Side-chain changes in a minibinder against a YlxR family protein

Target, a YlxR family protein from Bacillota: MKHIPQRMCVACRKMYPQNELIRLVRDNKTGEIKFDCDKKLFGRGAYICKNIDCIRNAEKKRGIERHFKCAVPKELYKAAEELI

Starting binder, 93 residues: MVEKIIKEVDKKIKKIFKKDQKYLIKDVKKGEYTPFEVEIDFADDVDDVIDEVLDKYPGLSKKDIKKVERFALRKFRKEWRKVKRKMKKALAQ

Folding the sequences together gives this model.
């Protein structure tokens, strides 16, 4: 039986299995925020539900910006929508 | 004040590593997880502890926040080293 950790969506603040969420990581060298659903990148993770409502709510409320405490380009939220 | 917060962080990190370790090692042995993925999971758990604890004490100075963060990273690396040794043993069998 595979153990999958639970993570909180930055938008809806509910807990979900990690594999049901989009993972974003901020590169500590460049400050760039990258998608990392395959868990290939080391760094602080932010998680968002794979649904359009959570992504758009995160954009409205600046959920990714608040999590990473940095500016986030609007293109990042659009790219997240394209992943679902 | 910061010493009490550090004790709380220490206890929570120890609990995280003790609770999930055997299930994650089992999944690595089966090829369902990699050691790198397990390290990310524990690192994310430790980050969650830091966020939770710092939210409880919003009046901490920047210096004290850095002390808590530095301690948590050091504790994570110490506990991870133990888990990594166990995983290497499990994969060698």
């Amino acid at each position: 039986m595979k153990h999958i950790p639970q993570r909180m969506c930055v938008a809806c603040r509910k807990m979900y299995p990690q594999n049901e969420l989009i993972r974003l990581v901020r590169d500590n060298k460049t400050g760039e925020i990258k998608f990392d659903c395959d868990k290939k990148l080391f760094g602080r993770g932010a998680y968002i539900c794979k649904n359009i409502d959570c992504i758009r709510n995160a954009e409205k409320k600046r959920g990714i910006e608040r999590h990473f405490k940095c500016a986030v380009p609007k293109e990042l939220y659009k790219a997240a929508e394209e992943l679902i | 004040m910061v010493e009490k917060i550090i004790k709380e962080v220490d206890k929570k990190i120890k609990k995280i590593f003790k609770k999930d370790q055997k299930y994650l090692i089992k999944d690595v042995k089966k090829g369902e997880y990699t050691p790198f993925e397990v390290e990310i999971d524990f690192a994310d758990d430790v980050d969650d502890v830091i966020d939770e604890v710092l939210d409880k004490y919003p009046g901490l100075s920047k210096k004290d926040i850095k002390k808590v963060e530095r301690f948590a990273l050091r504790k994570f690396r110490k506990e991870w080293r133990k888990v990594k040794r166990k995983m290497k043993k499990a994969l060698a069998q």

The site on the target was rich in positive charge. It took in the N-terminal stretch from Met1 to Arg7, the loop from Asp38 to Gly45, and Arg13, Gln18, Arg23 and Tyr47. Helix 1 of the binder and the loop after it lay against target Lys2 and His3. Helix 2 covered target Phe42 and presented a row of aspartates to target Arg7, Arg23, Lys39 and Arg44.

All structures and binding outcomes described here were computed, not measured. Each round applied one or more changes to the best design so far and was judged against it.

Round 1. Asp44Glu and Asp45Val were made together in helix 2. Binder Asp44 had formed a salt bridge with target Arg23, hydrogen-bonded to the Gly45 backbone, and both hydrogen-bonded to and rested on target Tyr47. Binder Asp45 had paired with target Arg7. Computed binding went down, and the variant could not be placed reliably on the target. Lengthening one acid and removing the other probably disturbed this polar network, although their effects could not be separated.

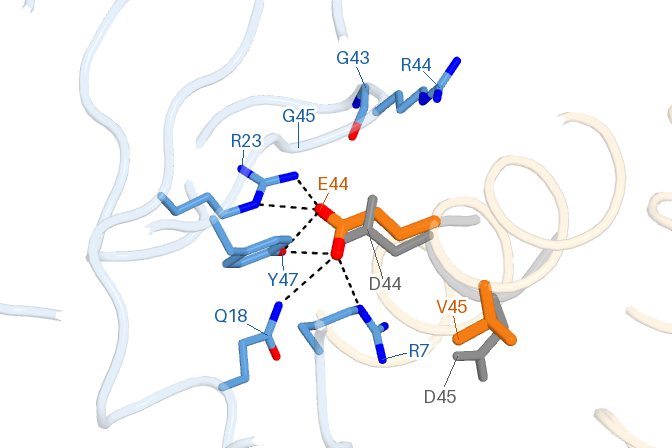
Asp44Glu and Asp45Val near target Arg7, Arg23, Gly45 and Tyr47, with old side chains in gray, new ones in orange and target residues in blue. In every panel, a dashed line is a polar contact in that particular model; the text counts only contacts that most of the models share.

Round 2. Ile40Leu altered a helix 2 residue that had nestled against target Lys39 and Phe42. The change was predicted to be harmful, and no dependable binding arrangement emerged. Leucine matches isoleucine in size and hydrophobicity but branches one carbon farther out, which suggested that shape mattered here.

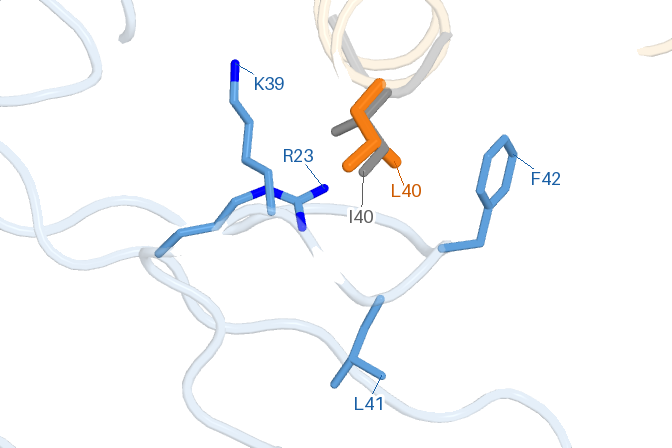
Ile40Leu, laid onto the earlier design's pose, with target Arg23, Lys39, Leu41 and Phe42.

Round 3. Asp41Asn was combined with Asp44Gly in helix 2. Binder Asp41 had touched target Pro5, hydrogen-bonded to Gln18 and, through its own backbone, to Arg7, and formed a salt bridge with Lys39. Binder Asp44 had held target Arg23, Gly45 and Tyr47. The variant was inferior by the score, and its position was uncertain. Losing two negative charges at a basic surface was a plausible cause, though glycine may also have loosened the helix.

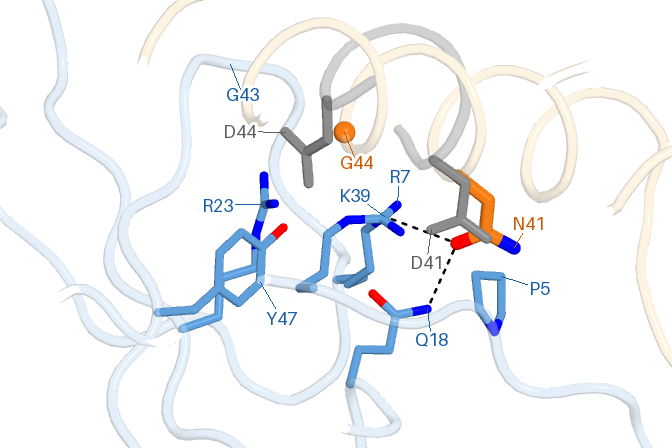
Asp41Asn and Asp44Gly with target Pro5, Arg7, Gln18, Arg23, Lys39 and Tyr47.

Round 4. Tyr33Lys in the loop accompanied Phe36Trp in helix 2. Binder Tyr33 had leaned on target Lys2 and hydrogen-bonded to Lys39 and the His3 backbone, while binder Phe36 had covered target Lys40, Leu41 and Phe42. The pair was predicted to be harmless but no improvement, and was not kept. Lys33 retained the contacts with target Lys2 and His3 but not Lys39, and Trp36 traded target Leu41 for a hydrogen bond to the Lys40 backbone. Binder Glu37 and Asp44 also lost contacts, so gains and losses may have cancelled.

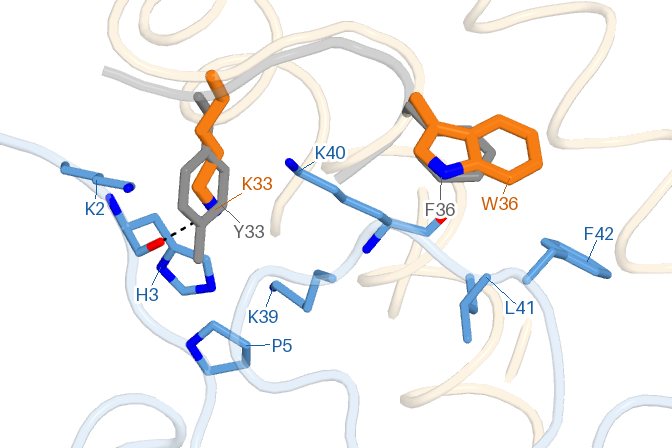
Tyr33Lys and Phe36Trp with target Lys2, His3 and Lys39 through Phe42.

Round 5. Phe36Trp was made alone, enlarging the ring that had lain on target Lys40, Leu41 and Phe42. It was predicted to diminish binding, and yielded no trustworthy model of the complex. The indole may have been awkward to fit against this loop. The contacts did not explain why it had been tolerated alongside Tyr33Lys.

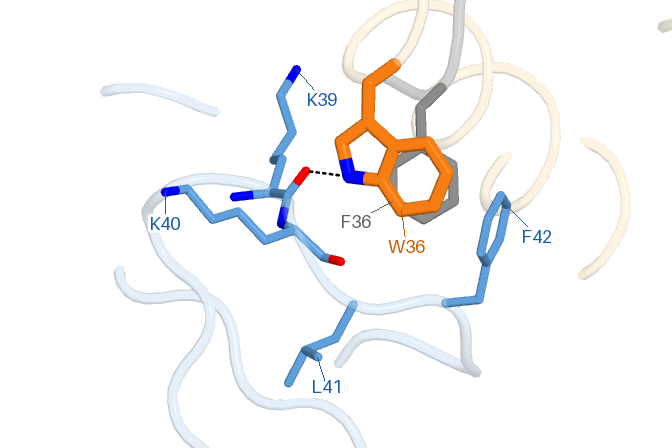
Phe36Trp beside target Lys39, Lys40, Leu41 and Phe42.

Round 6. Asp20Asn neutralized a helix 1 residue that had rested against target His3. Computed binding stayed about level, and the change was set aside. Asn20 only grazed the histidine, implying that neither the charge nor the contact contributed much.

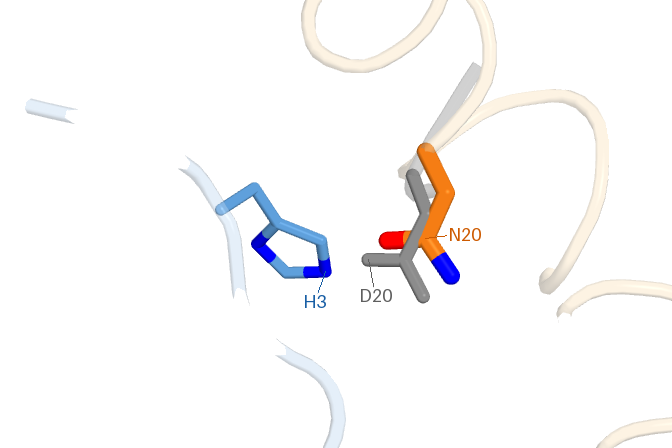
Asp20Asn beside target His3.

Round 7. Asp44Leu put a hydrophobic side chain in place of the helix 2 acid that had engaged target Arg23, Gly45 and Tyr47. Computed binding fell, and the binder had no well-defined placement. Leucine's side chain can form neither salt bridges nor hydrogen bonds. Together with rounds 1 and 3, this single change pointed to a need for aspartate's short, charged side chain.

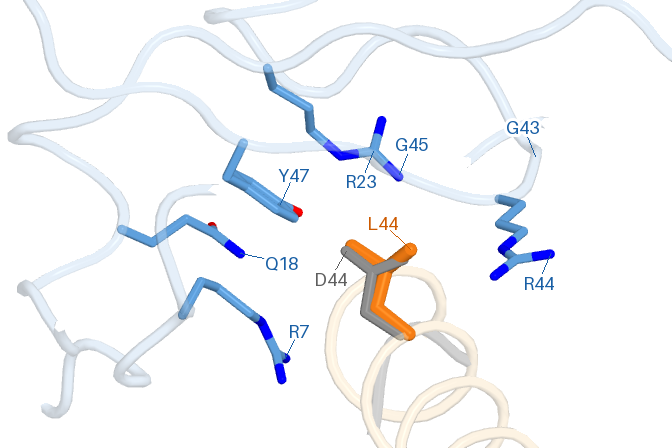
Asp44Leu, laid onto the earlier design's pose, with target Arg7, Arg23, Gly45 and Tyr47.

Round 8. Glu32Arg reversed the charge of a loop residue whose backbone had hydrogen-bonded to target Lys2. The change was predicted to be neutral and was not carried forward. Arg32 made only glancing contact with that lysine, and binder Tyr33 lost its hydrogen bond to target Lys39. Neither bond appeared to be essential.

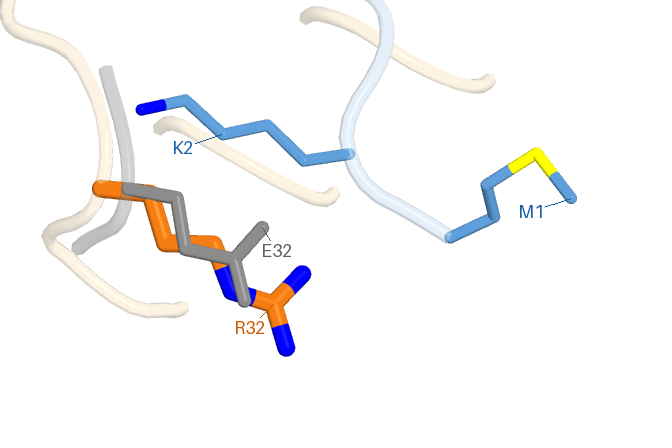
Glu32Arg near target Met1 and Lys2.

Round 9. Leu24Tyr in helix 1 was paired with Tyr33Met in the loop. Binder Leu24 had touched target His3, and binder Tyr33 had contacted target Lys2, His3 and Lys39. Computed binding went up sharply, and this variant became the best design so far. Tyr24 lay against target His3, while Met33 kept only the contact with target Lys2. Binder Asp41 gained packing against target Lys39, and binder Phe36 lost touch with target Leu41. An aromatic ring may have suited the histidine, or flexible methionine may have let helix 2 settle, but neither change could be credited alone.

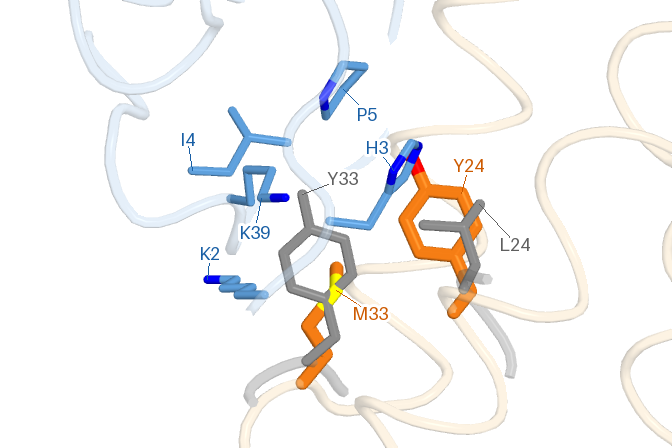
Leu24Tyr and Tyr33Met with target Lys2, His3, Ile4, Pro5 and Lys39.

Round 10. Ile40Tyr and Asp45Gln were introduced in helix 2, where the isoleucine had met target Lys39 and Phe42 and the aspartate had paired with target Arg7. Together they were predicted to be very harmful. The bound arrangement was too uncertain for contacts to be read. Added bulk at position 40, lost charge at position 45, or both could have been responsible.

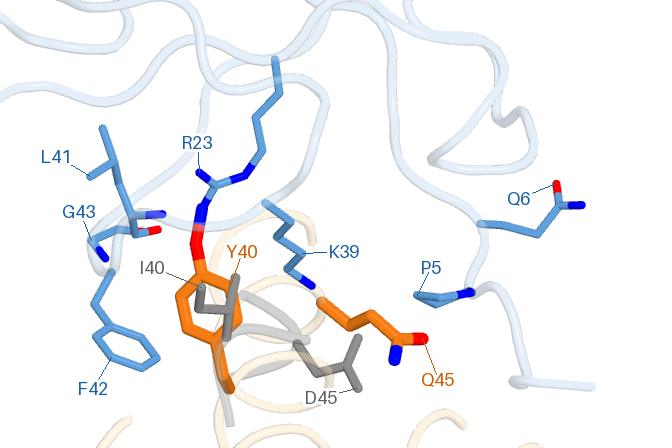
Ile40Tyr and Asp45Gln with target Pro5, Gln6, Arg23, Lys39 and Phe42.

Round 11. Asp51Trp replaced the helix 2 acid that had formed a salt bridge with target Arg44. By the score, the variant was far inferior. Trp51 merely brushed target His67. New salt bridges joined binder Asp47, Asp55 and Glu69 to target Arg44, Arg13 and Lys69, respectively, but apparently did not compensate for exchanging a well-placed charge for a large ring with little to lie against.

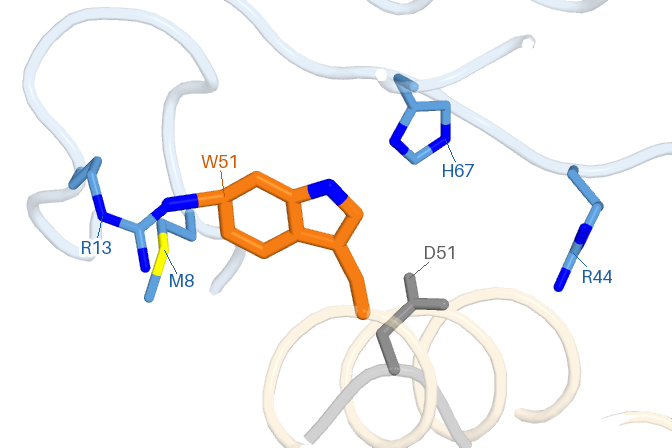
Asp51Trp with target Met8, Arg13, Arg44 and His67.

Round 12. Ile40Tyr was made by itself, at the helix 2 position that had contacted target Lys39 and Phe42. Computed binding dropped steeply. Tyr40 kept only Phe42, and binder Phe36, Glu37 and Glu39 lost their respective contacts with target Lys40, Lys39 and Phe42. Binder Asp41 and Asp44 gained salt bridges to target Arg7, but the larger ring seemed to have pried the early part of helix 2 away from the target loop.

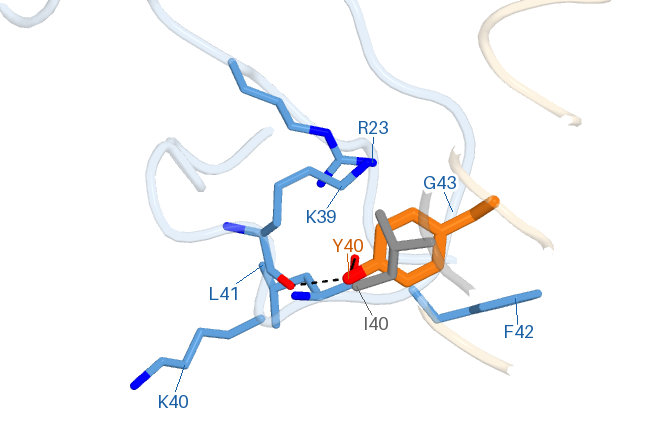
Ile40Tyr with target Arg23 and Lys39 through Gly43.

Round 13. Asp51Glu added one methylene to the helix 2 partner of target Arg44. This was predicted to diminish binding. Glu51 made no salt bridge and only skimmed target Arg13 and Arg44. Since the charge was unchanged, the placement of the carboxylate probably mattered, though the penalty was smaller than with tryptophan.

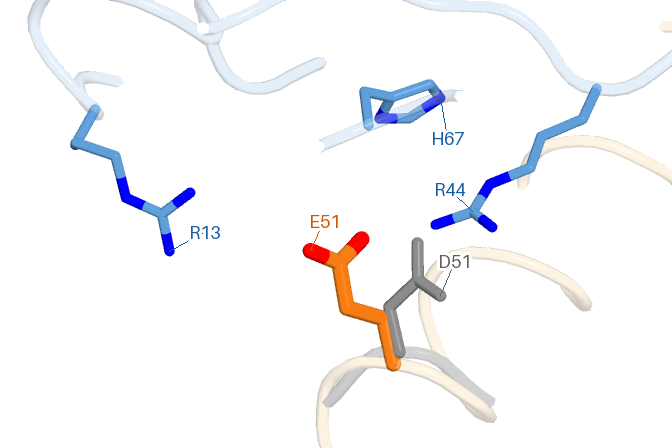
Asp51Glu with target Arg13, Arg44 and His67.

Round 14. Asp47Tyr changed a helix 2 residue that had scarcely reached target Arg44. It was predicted to be helpful and joined Leu24Tyr and Tyr33Met in the best design so far. The binder's new Tyr47 lay against the arginine. Aromatic rings can stack with the flat, positive guanidinium group, and such contact probably offered more than a poorly engaged acid had.

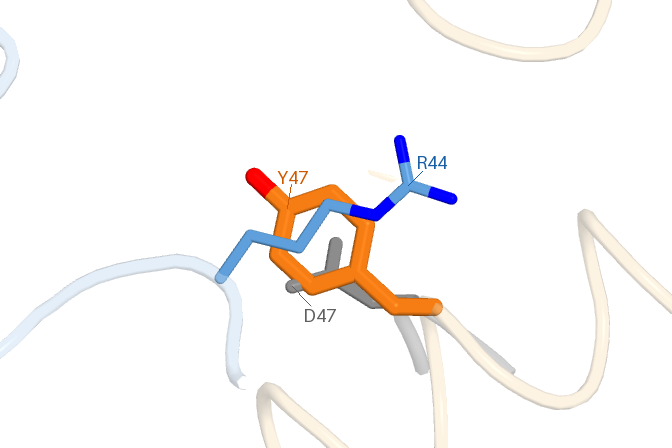
Asp47Tyr beside target Arg44.

Round 15. Ile40Lys placed a positive charge at the helix 2 position that had rested on target Lys39 and Phe42. The change was predicted to diminish binding greatly. The new lysine touched target Arg23, Lys39, Lys40 and Phe42, with its charge close to that of Arg23. Binder Phe36 and Glu37 lost contacts with the target loop, and Asp44 lost its hydrogen bond to target Gly45. Repulsion probably outweighed the lysine's wider reach.

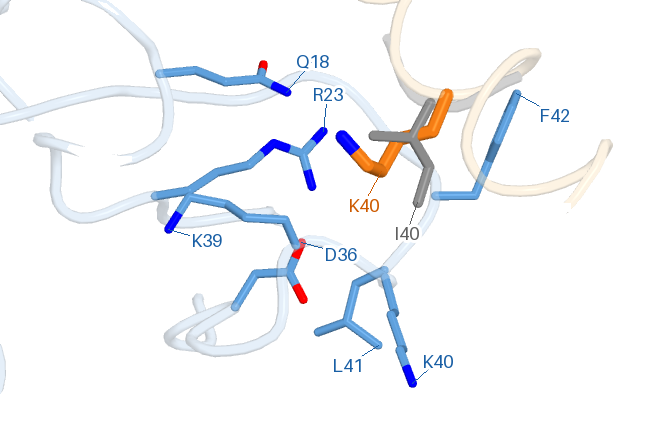
Ile40Lys with target Gln18, Arg23, Lys39, Lys40 and Phe42.

Round 16. Tyr47Gln exchanged the binder's helix 2 ring, which had lain on target Arg44, for a flexible amide. The result was inferior by the score, so tyrosine stayed. Gln47 still pressed against the arginine, suggesting that the advantage came from the broad aromatic face and not from contact alone.

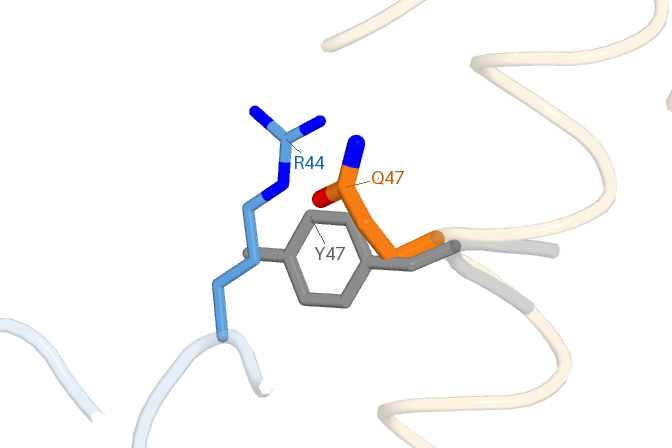
Binder change Tyr47Gln beside target Arg44.

Round 17. Ile40Trp brought the largest side chain to the helix 2 contact with target Lys39 and Phe42. Computed binding went down by a wide margin, and no reliable complex was obtained. Crowding was a likely cause, consistent with a snug space that had also disfavored tyrosine and even the different branching of leucine.

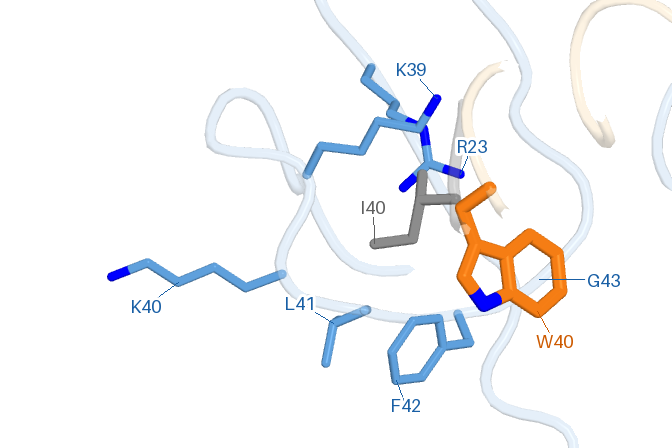
Ile40Trp with target Arg23 and Lys39 through Gly43.

Round 18. Ala43Asn enlarged a small helix 2 residue that had sat against target Phe42. It was predicted to boost binding and was added to the best design so far. Asn43 touched the same phenylalanine and showed no new hydrogen bond. It may have filled the space more fully, but the contacts did not explain the gain.

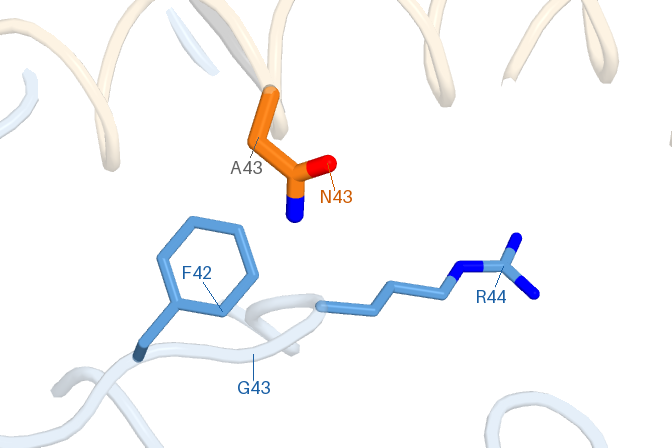
Ala43Asn with target Phe42, Gly43 and Arg44.

Round 19. Lys30Ala in helix 1 was combined with Arg77Met in helix 3. Binder Lys30 had been in marginal contact with target Met1, and Arg77 had had no consistent partner on the target. Computed binding was essentially unchanged, and the pair was not retained. Neither new residue made lasting contact with the target, so these positions probably lay too far from the site for their charges to matter.

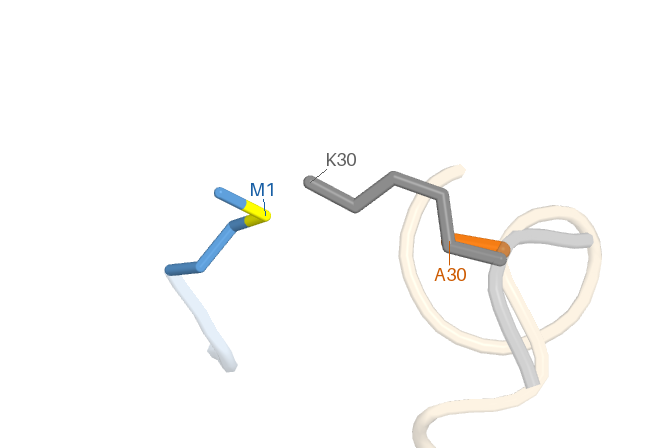
Lys30Ala near target Met1.

The best design overall came from round 18 and carried Leu24Tyr, Tyr33Met, Ala43Asn and Asp47Tyr. It was far superior to the starting binder by the score, and its interface was modelled with confidence.

Final binder: MVEKIIKEVDKKIKKIFKKDQKYYIKDVKKGEMTPFEVEIDFNDDVYDVIDEVLDKYPGLSKKDIKKVERFALRKFRKEWRKVKRKMKKALAQ

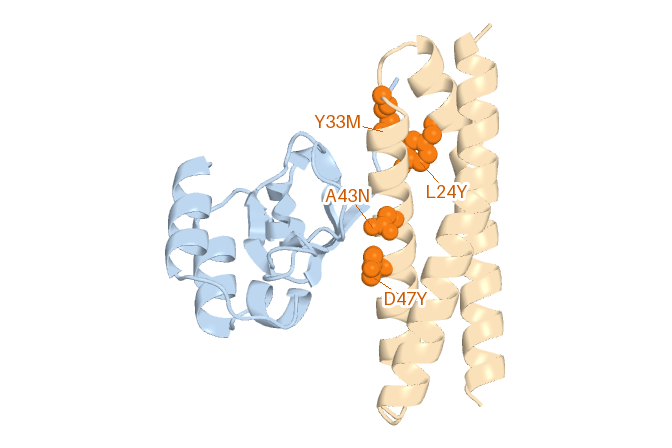
The whole final complex, with the target in pale blue, the binder in pale orange and the side chains that differ from the start as orange spheres.

For this target, the predictions favored an acidic helix with a closely fitted hydrophobic patch. Aspartates at binder positions 41, 44 and 51 paired with target Lys39, Arg23 and Arg44, respectively, and those at 45 and 48 with Arg7. Single changes supported the need for aspartate at 44 and 51, whereas 41 and 45 were altered only in combinations and 48 was never varied. Against the target loop around Phe42, the preferred binder residues were phenylalanine at 36, asparagine at 43 and, most clearly, isoleucine at 40. An aromatic ring at binder position 47 suited target Arg44, and Tyr24 with Met33 was favored as a pair beside target His3 and Lys2. Binder positions 20, 30, 32 and 77 tolerated the changes tried. The predictions argued against extra bulk, altered branching or positive charge at position 40, against tryptophan alone at 36, and against removing or lengthening the aspartates at 44 and 51.